Fitting a nanobody to the helical face of an Hpt domain

The surface this nanobody covers is mostly helix, with a patch of hydrophobic side chains, some charged ones around it and a little adjoining loop. It belongs to a bacterial Hpt domain-containing protein.

Target sequence: MTGDGLSSPVDLSYLQEYTDGDTEMIASLLDVFRETVSESLEVLKSAIQDPSMASWKSAAHKLKGAAGYVGATHMKALCDTAQNMDEGTLEEKQARFNEILYSYERVTLFLKERKL

Starting nanobody: QVQLQESGGGLVMTGGSLRLSCAVSGRTSSVFASAWFRQAPGKEREFVSGMHILDRTTYSADSVKDRFTISRDKTKNTVYLQMNSLKPEDTAVYYCAASRNIDKDLVPNLGGYDYWGQGTQVTVSS

Predicted structure:
Amino acid sequence: MTGDGLSSPVDLSYLQEYTDGDTEMIASLLDVFRETVSESLEVLKSAIQDPSMASWKSAAHKLKGAAGYVGATHMKALCDTAQNMDEGTLEEKQARFNEILYSYERVTLFLKERKL
Amino acid sequence: QVQLQESGGGLVMTGGSLRLSCAVSGRTSSVFASAWFRQAPGKEREFVSGMHILDRTTYSADSVKDRFTISRDKTKNTVYLQMNSLKPEDTAVYYCAASRNIDKDLVPNLGGYDYWGQGTQVTVSS
């Protein structure tokens, strides 16, 4: 793996910097990341049908923060785009949700391959 | 199973300084925020200053910003509150708190904290 971070779903240098390489803290952070994303993705999915953007923006904001702490920079960028939607059709919200879900699946596989 | 132990409180004259310490022990790898709260007699506990551990962003109540500074020594697992230009209205019991939540929006929120110290008294005299 080249480690340039642009093609990787996770830039592991963020985990090292935030935790100073503390393996127990890394494990705790990744556990909380998975819990936070699972909960917030359910909220985001439910918000697709909601004409109000409040739940959508709130869930996207939480997803963006969680992705940032683990170095999932592409996922973070997708969540930022979703957070900044002032309105959206069902189709637009569904597409944004699908992109975020796919990016999370890539993050999950990357972490699993590294036994994280 | 995180334990917090405050120290450094005491009596100080108006205009003086104190540094509070909070030693954090136990399962410290699961702590993602630390904060100081205070409670004066007859008043509710209020946020003073806090820090998100991962990105080191700090937060302070308007009443103490520019006078109080939170910091952390990770090698000692100790959180500090440097209190300068102290006023009589700063008199209170000061509590250290720690959170397992990574959501930094909860750092100033009383309800976001899972672990609490027993408090240290700060008294500012005229």

All structures and binding changes here come from computation, with nothing measured. Numbering runs sequentially along each chain, without an antibody scheme. Mutated residues are always the nanobody's, and the partners they touch are the target's. Each mutant is made from, and compared with, the best design so far, called the reference.

Does binding rise after Ile53→Val + Arg100→Lys? Ile53, in CDR2, grazes the target's Met25, and Arg100, in CDR3, grazes Val32.

Prediction: No, it stays about flat, and the reference stands. Val53 packs against Thr19 and Met25, while Lys100 finds no steady partner. Target Tyr18 trades contact with the nanobody's Leu54 for contact with its Arg56. These small shifts may cancel out.

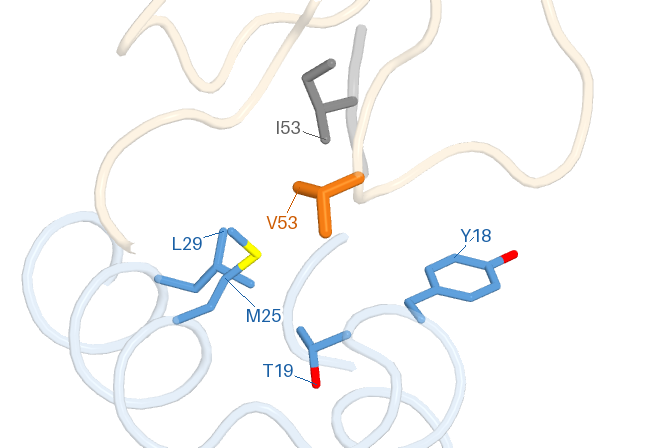
Ile53→Val near target Tyr18, Thr19, Met25 and Leu29, with the old side chain gray, the new one orange and the target's residues blue. These views use one predicted model apiece and draw its polar contacts as dashes; only those that persist from model to model count as bonds in the text.

Is binding gained or reduced with Asp55→Glu + Asp103→Asn? Asp55, in CDR2, hydrogen-bonds to Tyr69, and Asp103, in CDR3, brushes Lys62.

Prediction: Sharply reduced, with no reliable bound structure. Glutamate's extra carbon could misplace the hydrogen bond in these surroundings, or losing a negative charge near Lys62 could be the cost.

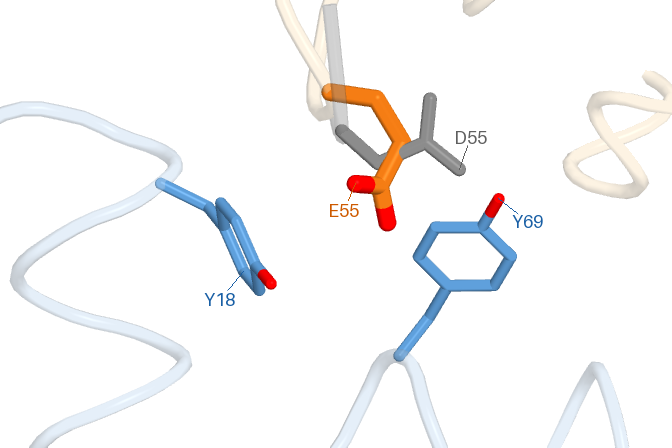
Asp55→Glu with target Tyr18 and Tyr69.

What does Lys104→Thr + Gly111→Arg do to target engagement? Both sit in CDR3, where Lys104 just reaches Tyr69 and Gly111 has no steady partner.

Prediction: Probably stronger engagement, and this mutant becomes the reference. Thr104 still only grazes Tyr69, and Arg111 makes no lasting contact, so the contacts don't explain the gain. Replacing a flexible glycine might steady the loop, but neither mutation is tested alone.

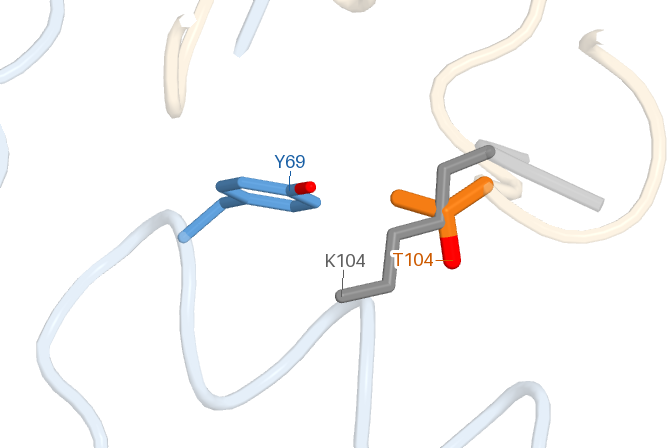
Lys104→Thr beside target Tyr69.

How does binding fare with Asp55→Glu + Asp114→Gln? Asp55 both hydrogen-bonds to Tyr69 and rests against it, while Asp114, in CDR3, has no regular contact.

Prediction: Badly impaired binding. The complex can't be modelled with confidence, and the mutations are dropped. Glu55 has now appeared in two large losses, which casts suspicion on it in this setting.

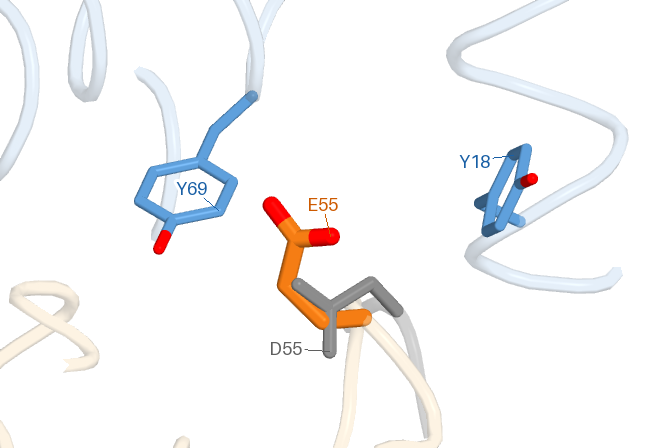
Asp55→Glu shown with Tyr18 and Tyr69 of the target.

True or false: Asp55→Glu + Thr104→Lys strengthens binding? Asp55 holds Tyr69 as before, and Thr104 lightly touches the same residue.

Prediction: False; binding gets much weaker, again without a dependable structure. Lys104 is simply the starting residue restored, so the likelier culprit is Glu55, whose extra length may fit poorly among its present neighbours.

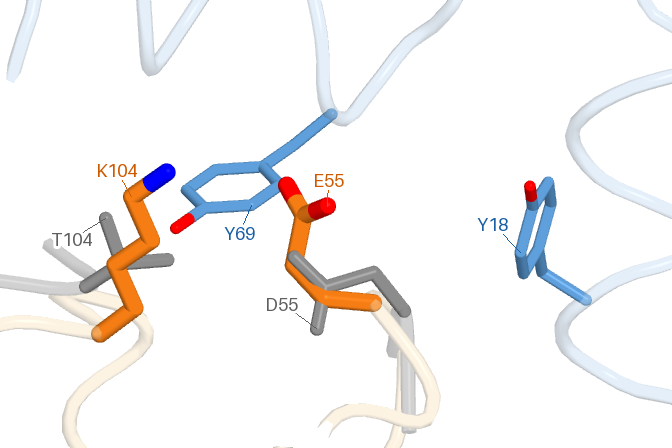
Asp55→Glu + Thr104→Lys near target Tyr18 and Tyr69.

Does binding rise after Ser30→Asp + Ile53→Tyr? Ser30, in CDR1, makes glancing contact with Ser28, as Ile53 does with Met25.

Prediction: No, it falls steeply. Asp30 gains a hydrogen bond to Ser28, but Tyr53 has no steady contact. A bulky ring may be awkward where the smaller valine was tolerated, or the new charge may be unwelcome. An added hydrogen bond is no guarantee of a better design.

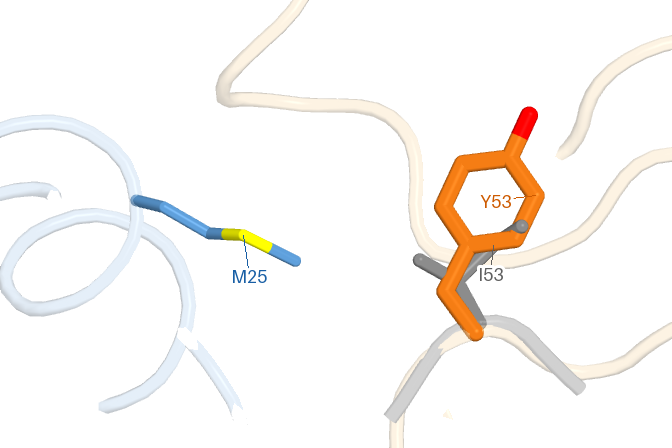
Ile53→Tyr with target Met25.

Is binding gained or reduced with Phe32→Leu + Asp105→Ser? Phe32, in CDR1, lies against Met25, Ser28 and Leu29, and Asp105, in CDR3, hydrogen-bonds to His61.

Prediction: Greatly reduced, and no convincing complex forms. Leucine lacks the broad ring that covers this stretch of helix, and serine is shorter than aspartate and uncharged. Either loss could be enough.

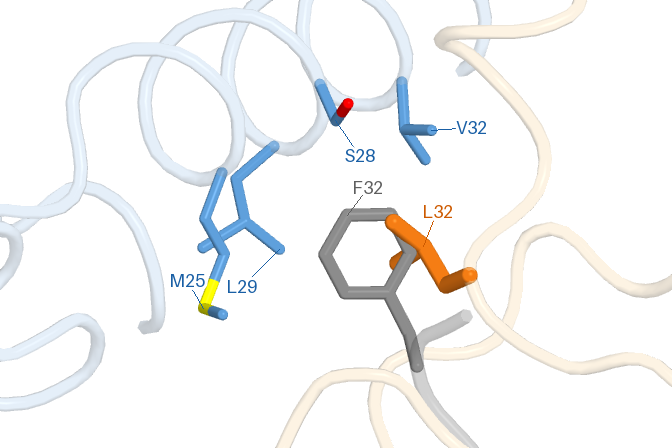
Phe32→Leu with target Met25, Ser28, Leu29 and Val32.

What happens to engagement with Ser30→Thr + Leu54→Tyr? Ser30 skims Ser28, while Leu54, in CDR2, nestles among Tyr18, Leu29 and Tyr69.

Prediction: Probably far weaker engagement, with the nanobody's placement left uncertain. Threonine adds only a methyl group at the fringe, so the more plausible trouble is a long, rigid tyrosine in a space that suits leucine.

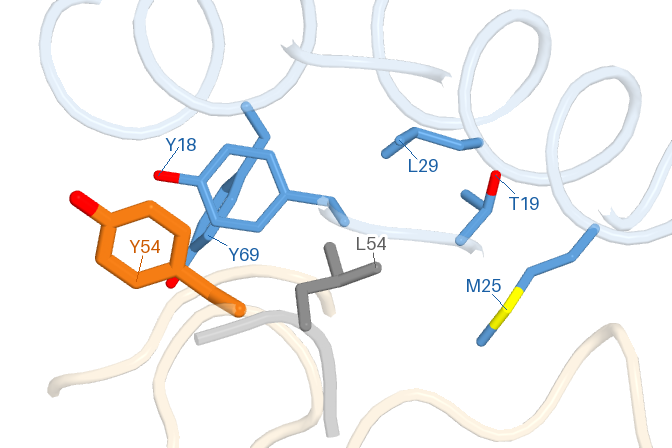
Leu54→Tyr, laid onto the earlier design's pose, with target Tyr18, Thr19, Met25, Leu29 and Tyr69.

What is the binding outcome of Phe32→Tyr + Asp103→Tyr? Phe32 covers Met25, Ser28 and Leu29, and Asp103 sits at the edge of Lys62.

Prediction: Severely impaired binding, without a trustworthy structure. Tyr32 would bring a polar hydroxyl to a largely greasy patch, and Tyr103 replaces a small acid near a lysine with a bulky neutral ring. Both could hurt.

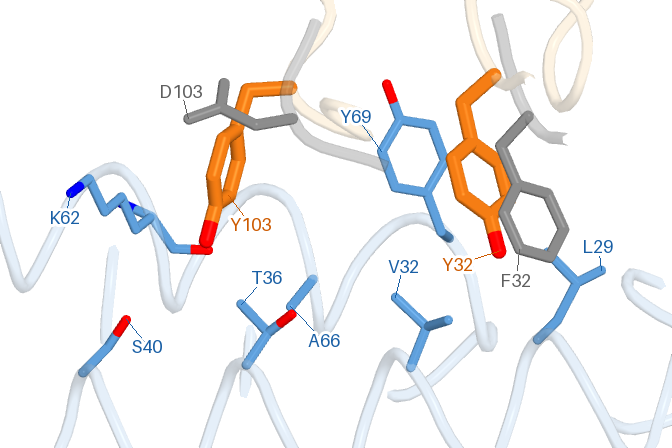
Phe32→Tyr + Asp103→Tyr with target residues including Leu29, Val32, Lys62, Ala66 and Tyr69.

True or false: Leu54→Phe + Arg56→Tyr strengthens binding? Leu54 fills the space by Tyr18, Leu29 and Tyr69, and its CDR2 neighbour Arg56 forms a salt bridge with Asp20.

Prediction: False; binding gets far weaker, and no clear docking emerges. Tyrosine cannot supply the positive charge that pairs with Asp20. A second large loss with a ring at position 54 also suggests that room there is limited.

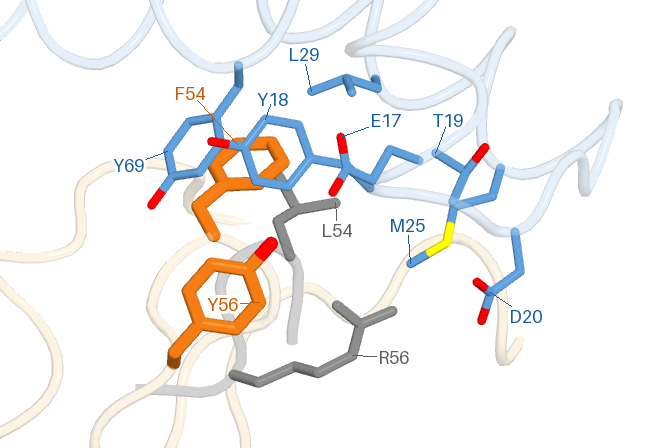
Leu54→Phe + Arg56→Tyr, overlaid on the earlier design's pose, with target residues including Tyr18, Asp20, Leu29 and Tyr69.

Does binding rise after His52→Asn + Asp55→Glu? Both CDR2 residues hydrogen-bond to Tyr69 and press against it.

Prediction: Yes, it rises, making this the new reference. Asn52 keeps the hydrogen bond but gives up the packing, while Glu55 keeps both. Every earlier Glu55 mutant had histidine at 52, so the smaller asparagine may make room for the longer acid. The worth of a mutation can depend on its neighbours.

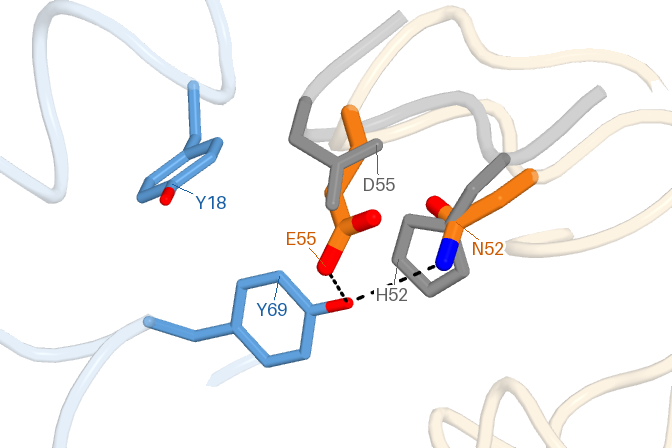
His52→Asn + Asp55→Glu with target Tyr18 and Tyr69.

Is binding gained or reduced with Phe32→Ile + Arg100→Phe? In this reference, Phe32 spans Met25, Ser28, Leu29 and Val32, and Arg100 makes a salt bridge with Glu35.

Prediction: Heavily reduced, with no credible bound arrangement. Isoleucine is hydrophobic but probably cannot reproduce a flat ring's coverage, and phenylalanine at 100 removes the charge pairing.

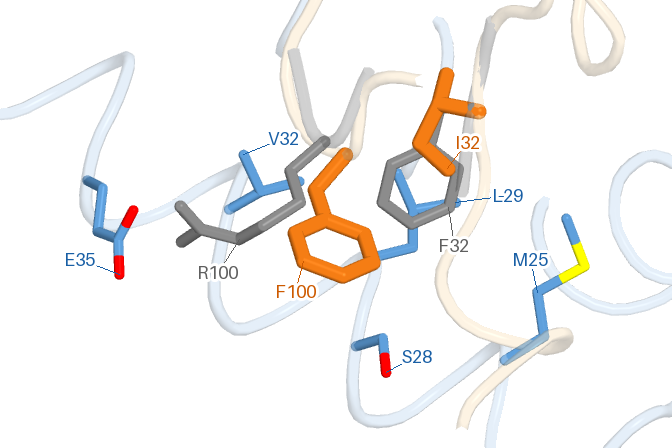
Phe32→Ile + Arg100→Phe, placed on the earlier design's pose, with target Met25, Ser28, Leu29, Val32 and Glu35.

How does engagement respond to Ile102→Thr + Asp103→Asn? Ile102, in CDR3, sits against Val32, Ala66 and Tyr69, and Asp103 now leans on Lys62.

Prediction: Probably much weaker engagement, with the complex poorly defined. Threonine puts a hydroxyl among hydrophobic partners, and asparagine removes the charge beside Lys62. Each mutant lacking Asp103 has fared badly, though always with a second suspect present.

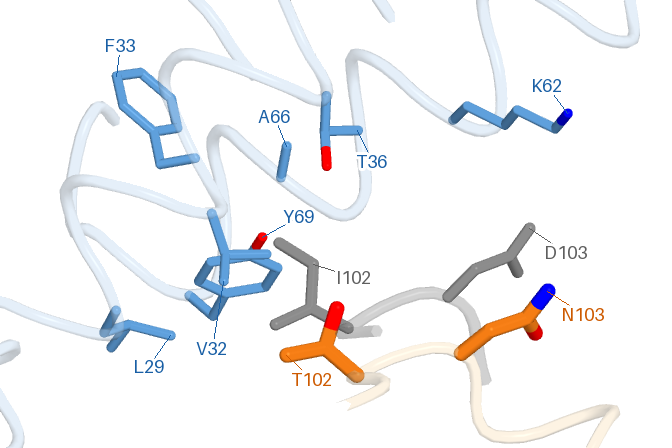
Ile102→Thr + Asp103→Asn with target residues including Val32, Lys62, Ala66 and Tyr69.

How does binding fare with Ala33→Leu + Glu55→Asp? Ala33, in CDR1, has no steady partner, while Glu55 hydrogen-bonds to Tyr69 and packs against it.

Prediction: Essentially unchanged binding, so the reference stays. Leu33 also lacks a partner, Asp55 keeps the same hold on Tyr69, and the nanobody's Ile102 picks up target Leu29. With Asn52 present, either acid seems to serve, hinting that asparagine matters more to the earlier gain than glutamate does.

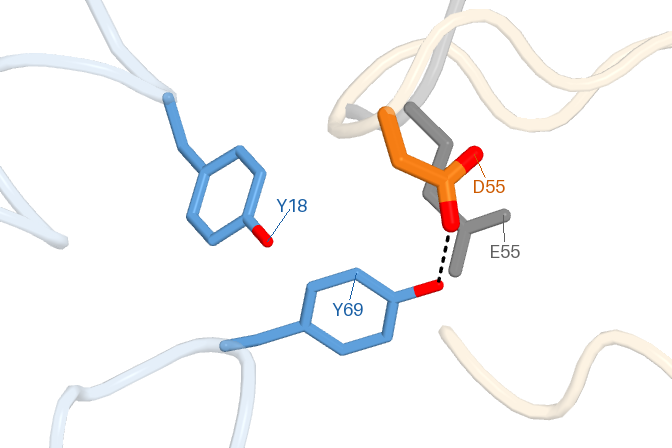
Glu55→Asp with target Tyr18 and Tyr69.

True or false: Thr104→Lys + Asp114→Gln strengthens binding? Thr104 has only a light touch on Tyr69, and Asp114 has no stable contact.

Prediction: True, binding improves, and both mutations enter the reference. Lys104 still just grazes Tyr69 and Gln114 has no steady partner, leaving the gain unexplained by contacts. A more positive nanobody might suit this acidic target, which would also fit the gain with Arg111. Both mutations appeared earlier in large losses, each time alongside Glu55 with His52.

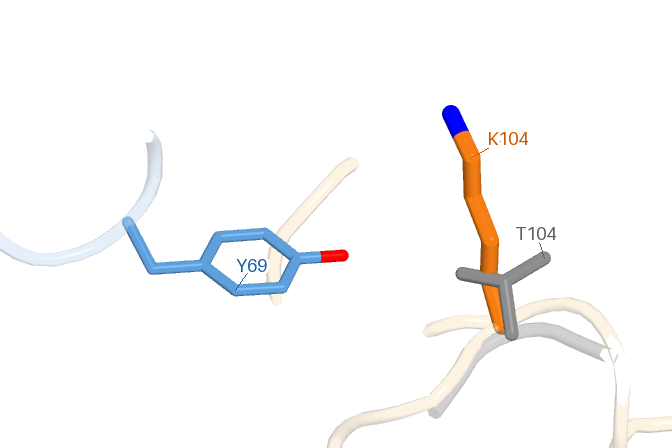
Thr104→Lys beside target Tyr69.

Does binding rise after Phe32→Tyr + Arg56→Asn? Phe32 lies across Met25, Ser28, Leu29 and Val32. Arg56 pairs with Asp20 and hydrogen-bonds to the backbone of Glu17.

Prediction: No, it falls a long way. Tyr32 keeps the ring's packing and adds hydrogen bonds to the backbone of Ser28 and Leu29. However, Asn56 has no steady contact, and the nanobody's Glu55 loses its hydrogen bond to Tyr69. A loosened CDR2 is a likely cause, though Tyr32 may contribute.

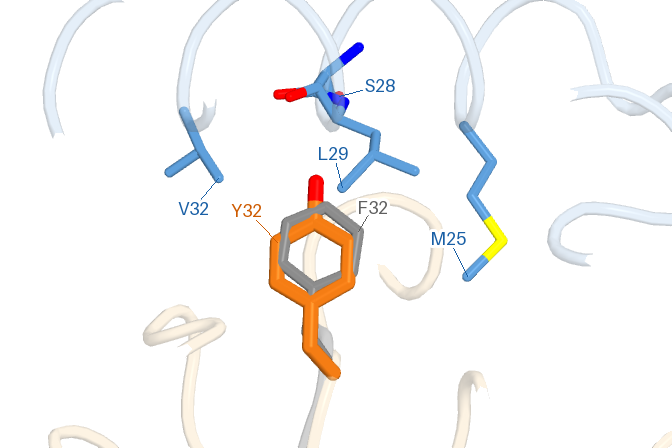
Phe32→Tyr with target Met25, Ser28, Leu29 and Val32.

Is binding gained or reduced with Phe32→Tyr + Arg100→Trp? Phe32 covers the same helical patch, and Arg100 here only brushes Val32.

Prediction: Strongly reduced, with no reliable placement. Tyr32 now accompanies a large loss even with Arg56 intact, suggesting that its hydroxyl is a liability. Tryptophan's bulk and lack of charge near the target's Glu35 could also be responsible.

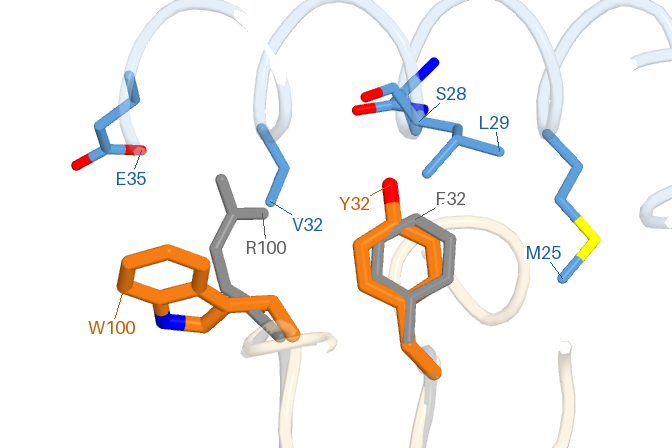
Phe32→Tyr + Arg100→Trp, set on the earlier design's pose, with target Met25, Ser28, Leu29, Val32 and Glu35.

The best design overall carries His52→Asn + Asp55→Glu + Gly111→Arg + Asp114→Gln, with position 104 back at lysine. It is predicted to bind far better than the starting nanobody, and its interface is modelled with confidence.

Final nanobody: QVQLQESGGGLVMTGGSLRLSCAVSGRTSSVFASAWFRQAPGKEREFVSGMNILERTTYSADSVKDRFTISRDKTKNTVYLQMNSLKPEDTAVYYCAASRNIDKDLVPNLRGYQYWGQGTQVTVSS

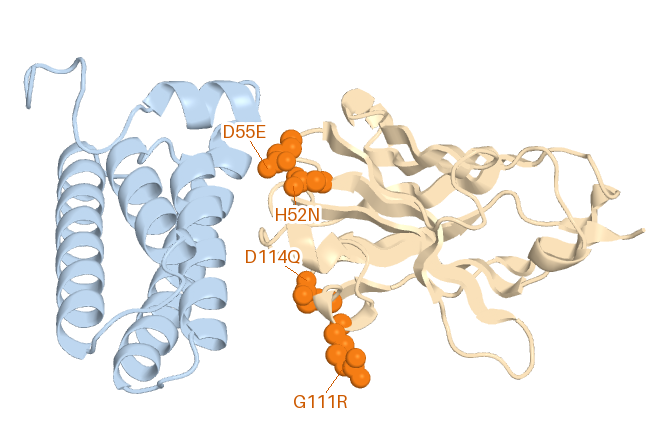
The whole final complex, with the target pale blue, the nanobody pale orange and the side chains that differ from the start as orange spheres.

For this target, the predictions favor a hydrophobic centre of the right shape. That means phenylalanine at nanobody position 32 over target Met25, Ser28, Leu29 and Val32, leucine at 54 among Tyr18, Leu29 and Tyr69, and isoleucine at 102 against Val32, Ala66 and Tyr69. The nanobody's Ser29, never varied, extends the packing to Glu24 and Met25.

Around that centre, they favor well-placed polar groups. Target Tyr69 takes hydrogen bonds from a compact Asn52 and an acid at 55. Target Asp20 pairs with Arg56 and the framework's Lys74, while the nanobody's Asp105 reaches His61 and its Asp103 lies near Lys62. Extra positive charge in CDR3, outside the direct contacts, may also help.

The predictions disfavor replacing Phe32 or Arg56, putting rings at 53, 54 or 100, making 102 polar, removing the acids at 103 or 105, and combining Glu55 with His52. Because the mutations came in pairs, each of these warnings is an inference, best supported where the pattern repeats, as it does for Phe32 and for Glu55 with His52.